# Side-chain substitutions in a minibinder against a YCII-related protein

The target is a YCII-related domain-containing protein from Ascomycota.

Target sequence: MSSSTSTAPLQEWLVIIPDFVGALDKRVAVRPKHIEGLKEDREDMWLWGGAMLEEPIQPGDTNPPKMKGSAMLIGAKTREEVIERVKKDIYVAEGVWDVSKIQIIPFRSALRKAL

Starting binder sequence: SSYYDDPAAYLRSLLREAREAARRRGRLGEFERRFGDLVRRLREQFGSGADAAALLSDPDAEPSVSAEEISALRRFAFRFVEWF

Predicted structure:
């Protein structure tokens, strides 16, 4: 019997993934490849995302933020789909994301406003 | 391209992204003014500021920029890009 879930509804998955210690320079250097990879994904996969920071960005700072990981909301049918996509990301291949510390939490959005 | 593979291509992509982000947030005037100021300073210091300007204005240009110029232009772009 088929185990396909092609007609299953998308779910929201809150994903938190820390960087490896010392990965900041690599993260900054390979970011364009990361962004290009996201553009090749399903339009409804990356619902929002951003960098986790060691500290808030200060006005006038010209350095890259002190990023320590990523947080994102992923639209996917299953947790396994989320894991599969995260593991294929250039940030994993280049040693930015520490996938051993990933948190993947089913989520239900309520409020969403731009700052 | 990554910075390690092709710094000039990396920088071109980053600057274009920064400009678009500035436009979306109503900061395009600030971007253009600060970029122009930076290009003038780089020309005065390194004699190559005109090459740096081509990074945004000519998609076919492959300007020669020093590591110091690349660093300054990256820091400038970092003021505007959105990180993910």
């Amino acid at each position: 019997m088929s185990s396909s879930t092609s007609t299953a509804p998308l779910q929201e998955w809150l994903v938190i993934i820390p960087d490896f210690v010392g990965a900041l320079d690599k993260r900054v250097a390979v970011r364009p490849k990361h962004i290009e990879g996201l553009k090749e994904d399903r339009e409804d996969m990356w619902l929002w995302g951003g960098a986790m920071l060691e500290e808030p960005i200060q006005p006038g700072d010209t350095n890259p933020p002190k990023m320590k990981g990523s947080a994102m909301l992923i639209g996917a049918k299953t947790r396994e789909e989320v894991i599969e996509r995260v593991k294929k990301d250039i940030y994993v291949a280049e040693g930015v994301w520490d996938v051993s510390k990933i948190q993947i939490i089913p989520f239900r959005s309520a409020l969403r406003k731009a700052l | 391209s990554s910075y390690y593979d092709d710094p000039a291509a990396y920088l071109r992509s980053l600057l274009r992204e920064a400009r678009e982000a500035a436009r979306r947030r109503g900061r395009l005037g600030e971007f253009e003014r600060r970029f122009g100021d930076l290009v003038r300073r780089l020309r005065e210091q390194f004699g190559s500021g005109a090459d740096a300007a081509a990074l945004l204005s000519d998609p076919d240009a492959e300007p020669s920029v020093s590591a110091e110029e690349i660093s300054a232009l990256r820091r400038f772009a970092f003021r505007f890009v959105e990180w993910f």

Every structure described here, and every gain or loss in binding, is a computational estimate rather than a measurement.

## 1. S1->Q/Y3->R/Y4->V/R79->D

The starting design is the first parent. Its S1 grazes target P32, Y3 and Y4 pack on target A29, and R79 rests on target T62. Y3 also shares a backbone hydrogen bond with A29.

The predicted affinity of this variant, set against the parent, comes out behind. No reliable pose emerges. Losing both aromatic rings beside target A29 may contribute, but the substitutions cannot be judged separately.

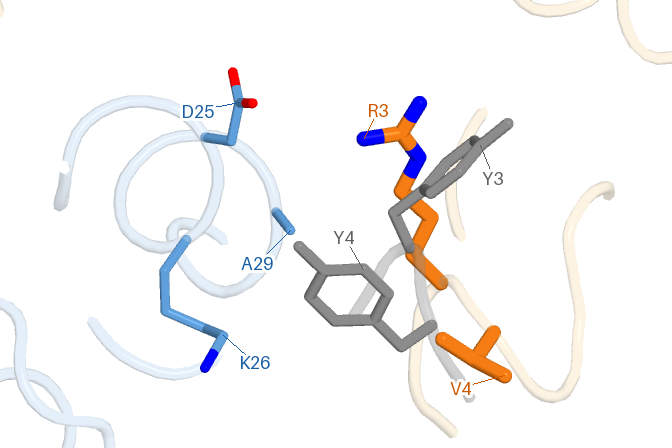
Binder Y3->R/Y4->V near target D25, K26 and A29, with old side chains in gray, new ones in orange and target residues in blue. Dashes in these pictures mark polar contacts in a single prediction; the discussion ignores those that don't recur across predictions.

## 2. Y4->A/D5->E/Y10->L/F84->S

Binder Y4 contacts target A29, and D5 forms a salt bridge with target K33. Y10 hydrogen-bonds to the target's V28 backbone and packs on its A29 and P32. The C-terminal F84 sits among target L38, W46, G49, G50 and M72.

What this variant does to modelled binding is reduce it sharply, leaving its placement uncertain. Serine is probably too small and polar for the hydrophobic pocket around F84, and leucine lacks the hydroxyl of Y10.

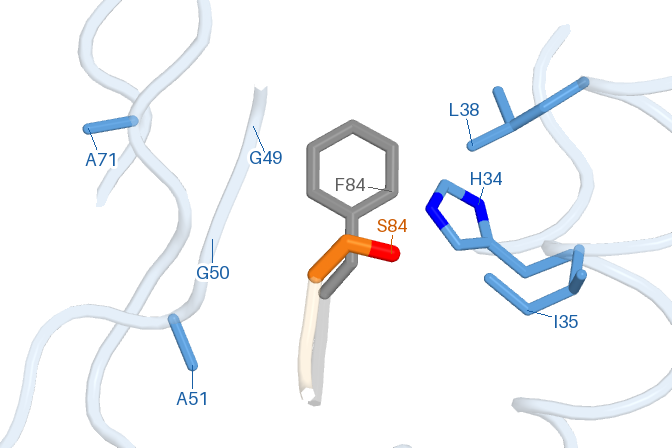
Binder F84->S near target H34, L38, G49 and G50.

## 3. W83->M/F84->L

Here both residues at the tip of the binder's C-terminal tail are examined. W83 packs on target V28, R31, P65 and M67, while F84 occupies its pocket.

Predicted binding is greatly diminished, with no dependable pose. Both replacements are hydrophobic, which suggests that this site also needs the size or flat shape of an aromatic ring at one or both positions.

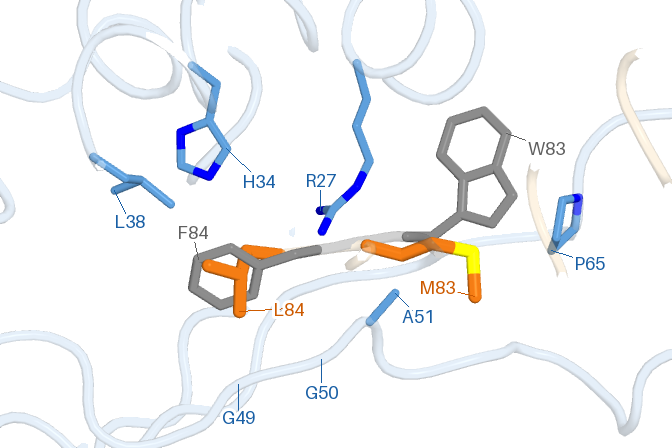
Binder W83->M/F84->L near target H34, L38, A51 and P65.

## 4. E82->I/F84->L

Binder E82 hydrogen-bonds through its backbone to target R31, and F84 lies against target L38, W46 and M72.

When these substitutions enter the parent, computed binding declines and the pose is unresolved. Keeping W83 is evidently not enough. Leucine may underfill the pocket, or the branched isoleucine may disturb the tail.

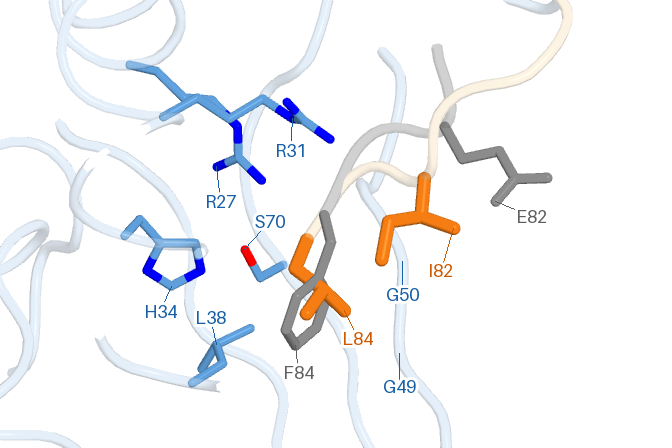
Binder E82->I/F84->L near target R31, H34 and L38.

## 5. E17->D/R75->H

E17, in the binder's first helix, forms a salt bridge with target R31. R75, in the fourth helix, only brushes the target loop at T62 and N63.

The variant's predicted affinity comes out ahead, and it becomes the parent. D17 keeps the salt bridge and also packs on target R31, while H75 settles on target T62. Elsewhere, binder S13 gains contact with target P32, and F84 gains a backbone hydrogen bond to target R27 while losing contact with G50. The shorter side chains may allow a closer fit, though neither is tested alone.

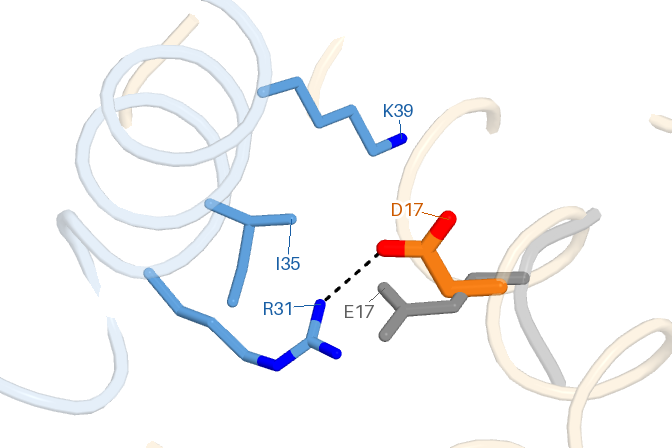
Binder E17->D near target R31, I35 and K39.

## 6. S1->Q/Y4->V

In the binder's N-terminal loop, S1 lightly touches target P32 and K33, and Y4 packs on target A29.

The expected effect on binding is to reduce it. V4 still reaches A29, but Q1 finds no lasting partner, and binder S13 loses target P32. The loop may sit differently, although these small changes do not identify the responsible substitution.

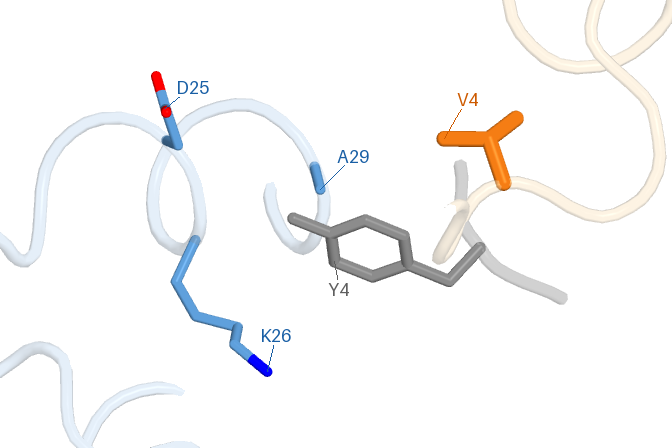
Binder Y4->V near target D25, K26 and A29.

## 7. L14->Y/D17->H/V81->L/F84->M

Binder L14 and V81 both skim target R31, the salt-bridge partner of D17. F84 fills its pocket and makes backbone hydrogen bonds to target R27 and H34.

Modelled binding is severely diminished, and the binder cannot be placed with confidence. Histidine removes the negative charge facing target R31, larger neighbors may crowd that arginine, and flexible methionine may be a poor substitute for a rigid ring.

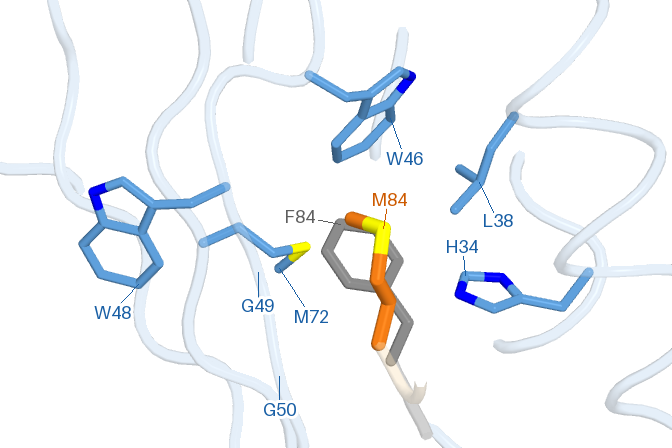
Binder F84->M near target L38, W46, G49 and M72.

## 8. S1->Q/S2->R

Binder S1 sits at the fringe of target P32 and K33, and S2 packs on target V30.

With this pair introduced, predicted binding declines. Neither new residue holds a stable contact, and binder Y4 leaves target A29. Long side chains may fit poorly here, and arginine adds positive charge near a target helix already rich in it.

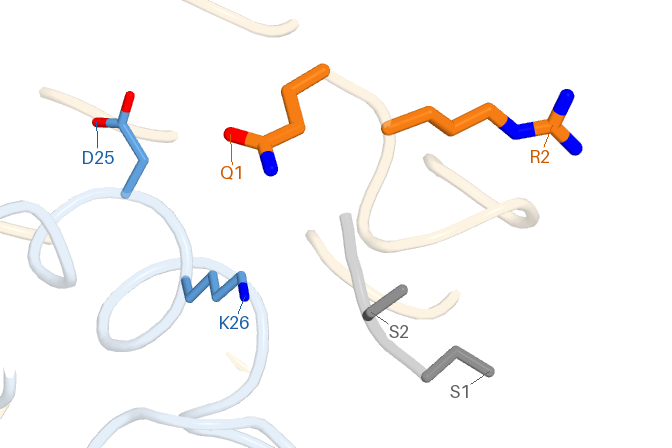
Binder S1->Q/S2->R near target D25 and K26.

## 9. Y10->F/R74->Y/F78->L/E82->S

Binder Y10 hydrogen-bonds to the target's V28 backbone and covers its V28, A29 and P32. R74 grazes target V28, F78 packs on target V28 and P64, and the E82 backbone bonds to target R31.

The computed affinity comes out far behind the parent's, without a credible pose. Phenylalanine keeps the ring at position 10 but lacks its hydrogen-bonding hydroxyl. That is one plausible cost among several, since F78->L also removes a ring.

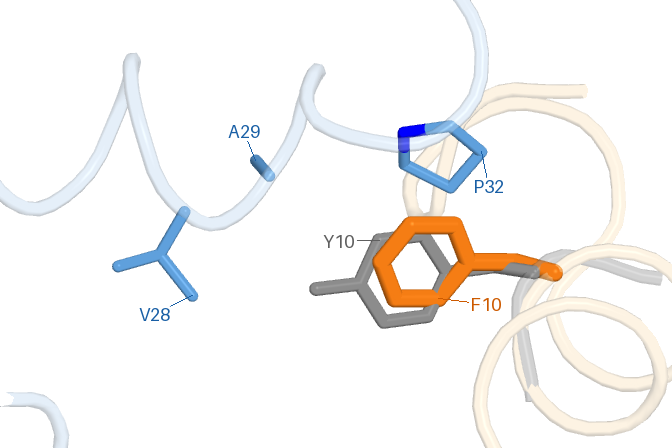
Binder Y10->F near target V28, A29 and P32.

## 10. Y4->W/H75->Q/W83->I/F84->L

Binder Y4 rests on target A29, and H75 on target T62. W83 packs on target V28, R31, P65 and M67 and pairs its backbone with target A51, next to the pocket holding F84.

What this variant does to predicted binding is reduce it heavily, and no clear pose forms. As in variant 3, aliphatic residues replace both terminal aromatics, making lost packing at the tail the likeliest explanation.

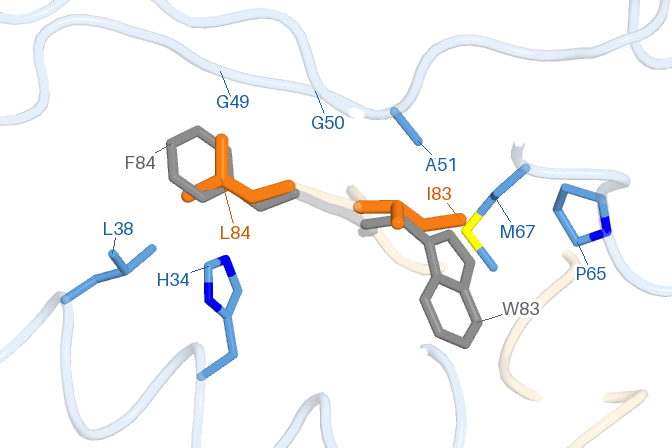
Binder W83->I/F84->L near target L38, A51, P65 and M67.

## 11. Y3->K/F78->Y

Here two binder aromatics are examined. Y3 packs on target A29 and shares a backbone hydrogen bond with it, while F78 contacts target V28 and P64.

Modelled binding is diminished. K3 loses A29 and barely reaches target E36, and Y78 packs on target N63 and P64. Binder Y4 moves from target A29 to P32 and K33, and S13 loses P32. The N-terminal loop seems to give up its hold without finding an equivalent one.

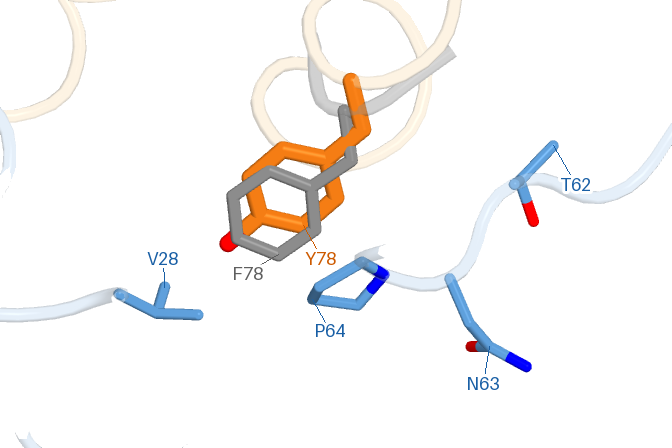
Binder F78->Y near target V28, T62, N63 and P64.

## 12. Y3->K/D5->L/R79->P/V81->I

Binder Y3 is held against target A29, and D5 pairs with target K33. R79 barely meets target G60, D61 and T62, and V81 skims target R31.

When these substitutions enter the parent, predicted binding improves, and all are carried forward. K3 now packs on target E94 and forms a salt bridge with it. L5 packs on target P32, P79 on T62 and I81 on R31. Binder Y4 gains packing on target V30 and a hydrogen bond to E94, while H75 gains one to T62.

Y3->K also appears in variant 11, so its effect seems to depend on its neighbors. L5 may help position the loop so that the lysine reaches an acidic partner.

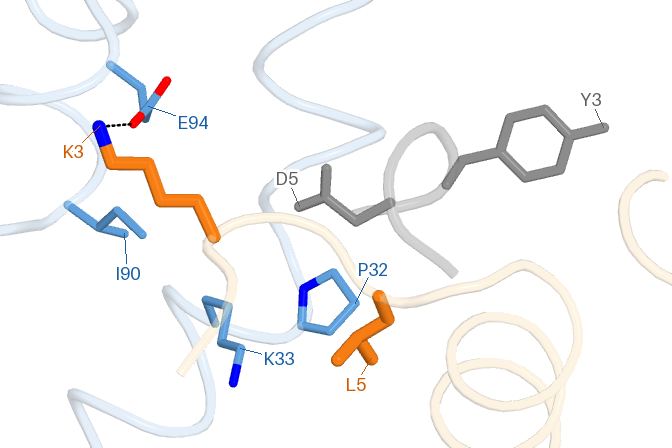
Binder Y3->K/D5->L near target P32, K33, I90 and E94.

## 13. S2->E/F84->R

The backbone of binder S2 hydrogen-bonds to target K33. F84 is enclosed by target H34, L38, W46, G49, G50 and M72.

The expected affinity comes out far behind the new parent's, and the pose is undetermined. Burying a charged arginine in a largely nonpolar pocket is the probable cost, although S2->E may contribute.

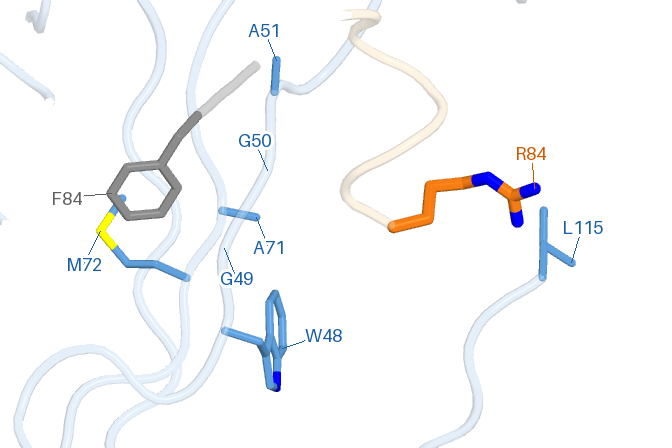
Binder F84->R near target G49, G50, A51 and M72.

## 14. Y4->V/F78->Y

Binder Y4 packs on target A29 and V30 and hydrogen-bonds to target E94. F78 lies against target V28, N63 and P64.

The computed effect on binding is to improve it, making this variant the parent. V4 keeps only target A29, while Y78 trades target V28 for T62 and retains N63 and P64. Tyrosine may suit this polar loop, and the E94 bond may be dispensable with K3 already paired there. Both substitutions appear in earlier variants predicted to be weaker, so context appears to matter.

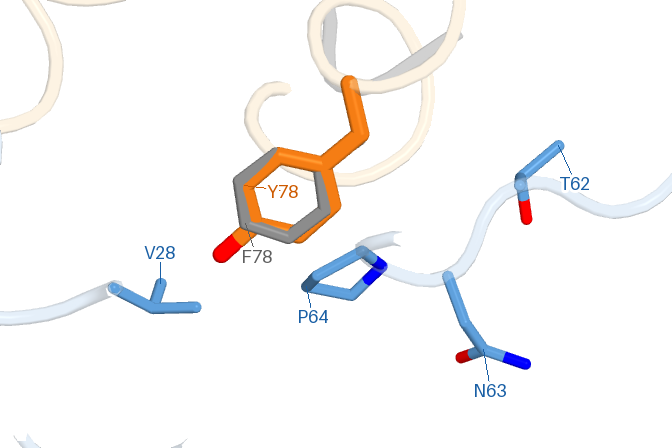
Binder F78->Y near target V28, T62, N63 and P64.

## 15. R74->M/E82->Q

Here two charged binder residues are examined. R74 makes only glancing contact with target V28, and E82 bonds through its backbone to target R31.

Predicted binding is greatly diminished, and the pose shifts. M74 packs on target T62, P64 and P65, but Q82 has no persistent contact. Binder K3 loses its packing on target I90 and E94, and L5 loses P32. New packing in one place may come at the expense of the overall fit.

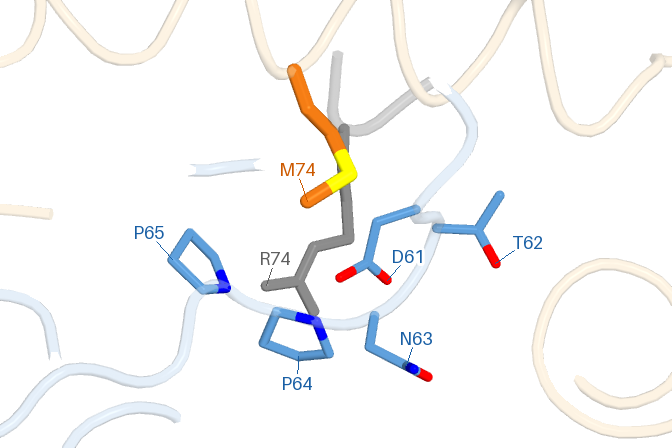
Binder R74->M near target T62, N63, P64 and P65.

## 16. K3->R/S13->Q/R74->Q/H75->W

Binder K3 packs on target I90 and forms a salt bridge with target E94. S13 touches target P32, and R74 brushes target V28. H75 packs on target T62 and N63, hydrogen-bonding to T62, including its backbone.

With these substitutions, modelled binding declines steeply and no trustworthy pose remains. Tryptophan may be too bulky to reproduce the histidine's hydrogen bonds, and glutamine may crowd target P32.

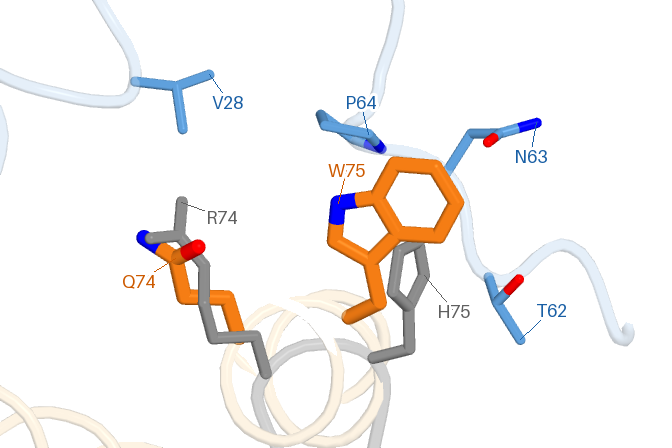
Binder R74->Q/H75->W near target V28, T62, N63 and P64.

## 17. K3->Y/D17->E/H75->R/P79->R

Each substitution restores a starting residue. In the parent, K3 and D17 form salt bridges with target E94 and R31 respectively, while H75 and P79 engage target T62.

The predicted affinity comes out far behind, with no settled pose. Residues that fit the starting design apparently no longer work together in this background. Losing the E94 salt bridge and the histidine's bonds to T62 could explain it.

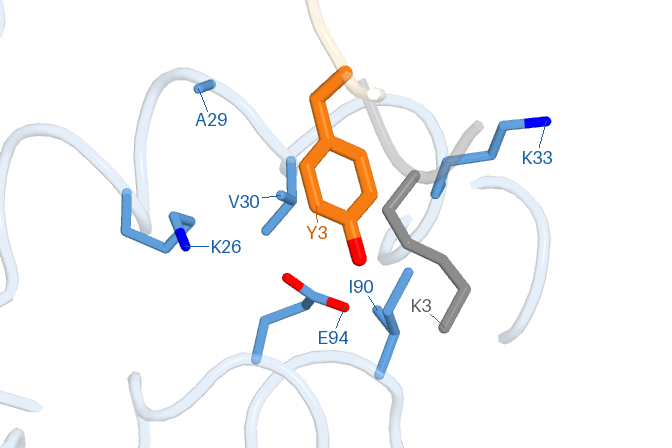
Binder K3->Y near target A29, K33, I90 and E94.

## 18. R74->K/E82->D

Both substitutions preserve charge. Binder R74 lies at the edge of target V28, and the E82 backbone bonds to target R31.

What this variant does to computed binding is reduce it drastically, leaving the pose in doubt. The contacts do not explain so large a loss. One or both side chains may help shape the binder itself.

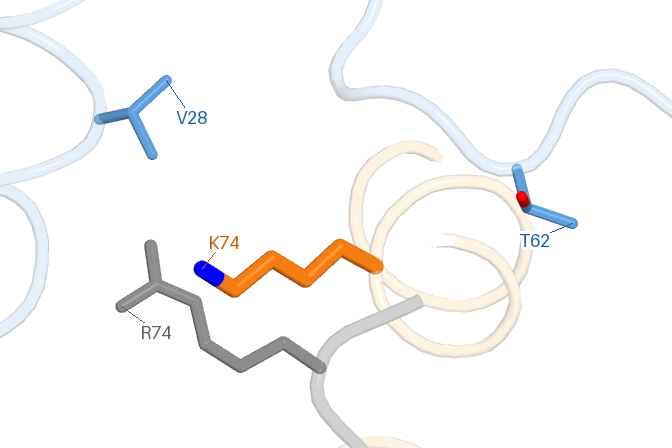
Binder R74->K near target V28 and T62.

## What the target favors

The best design is variant 14, which carries Y3->K/Y4->V/D5->L/E17->D/R75->H/F78->Y/R79->P/V81->I. It has a confidently modelled interface and is predicted to bind far better than the starting design.

Its sequence: SSKVLDPAAYLRSLLRDAREAARRRGRLGEFERRFGDLVRRLREQFGSGADAAALLSDPDAEPSVSAEEISALRHFAYPFIEWF

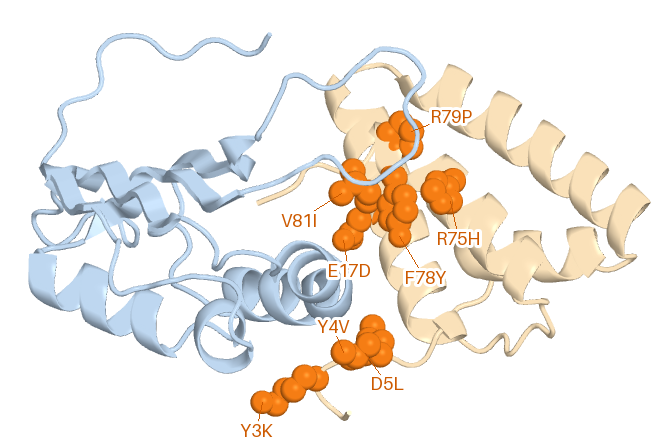
The final complex, with the target in pale blue, the binder in pale orange and side chains that differ from the start as orange spheres.

The predictions favor an aromatic tail, with binder W83 against target V28, R31, P65 and M67, and F84 in the pocket lined by target L38, W46 and M72. Along the target's first contact helix, they favor binder Y10 hydrogen-bonding to the V28 backbone, a small S13 and a nonpolar L5 on P32, and V4 on A29. Target R31 is best met by an acidic D17 and a hydrophobic I81, and target E94 by a positive K3. The target loop from T62 to P64 suits binder H75 for hydrogen bonding, with Y78 and P79 for packing.

The predictions argue against aliphatic, polar or charged replacements for binder F84, shrinking W83, removing the Y10 hydroxyl and lengthening the serines at positions 1 and 2. They also favor leaving R74 and E82 alone, since even a charge-preserving pair of changes there is costly. Because every variant combines substitutions, these preferences are best supported as a set.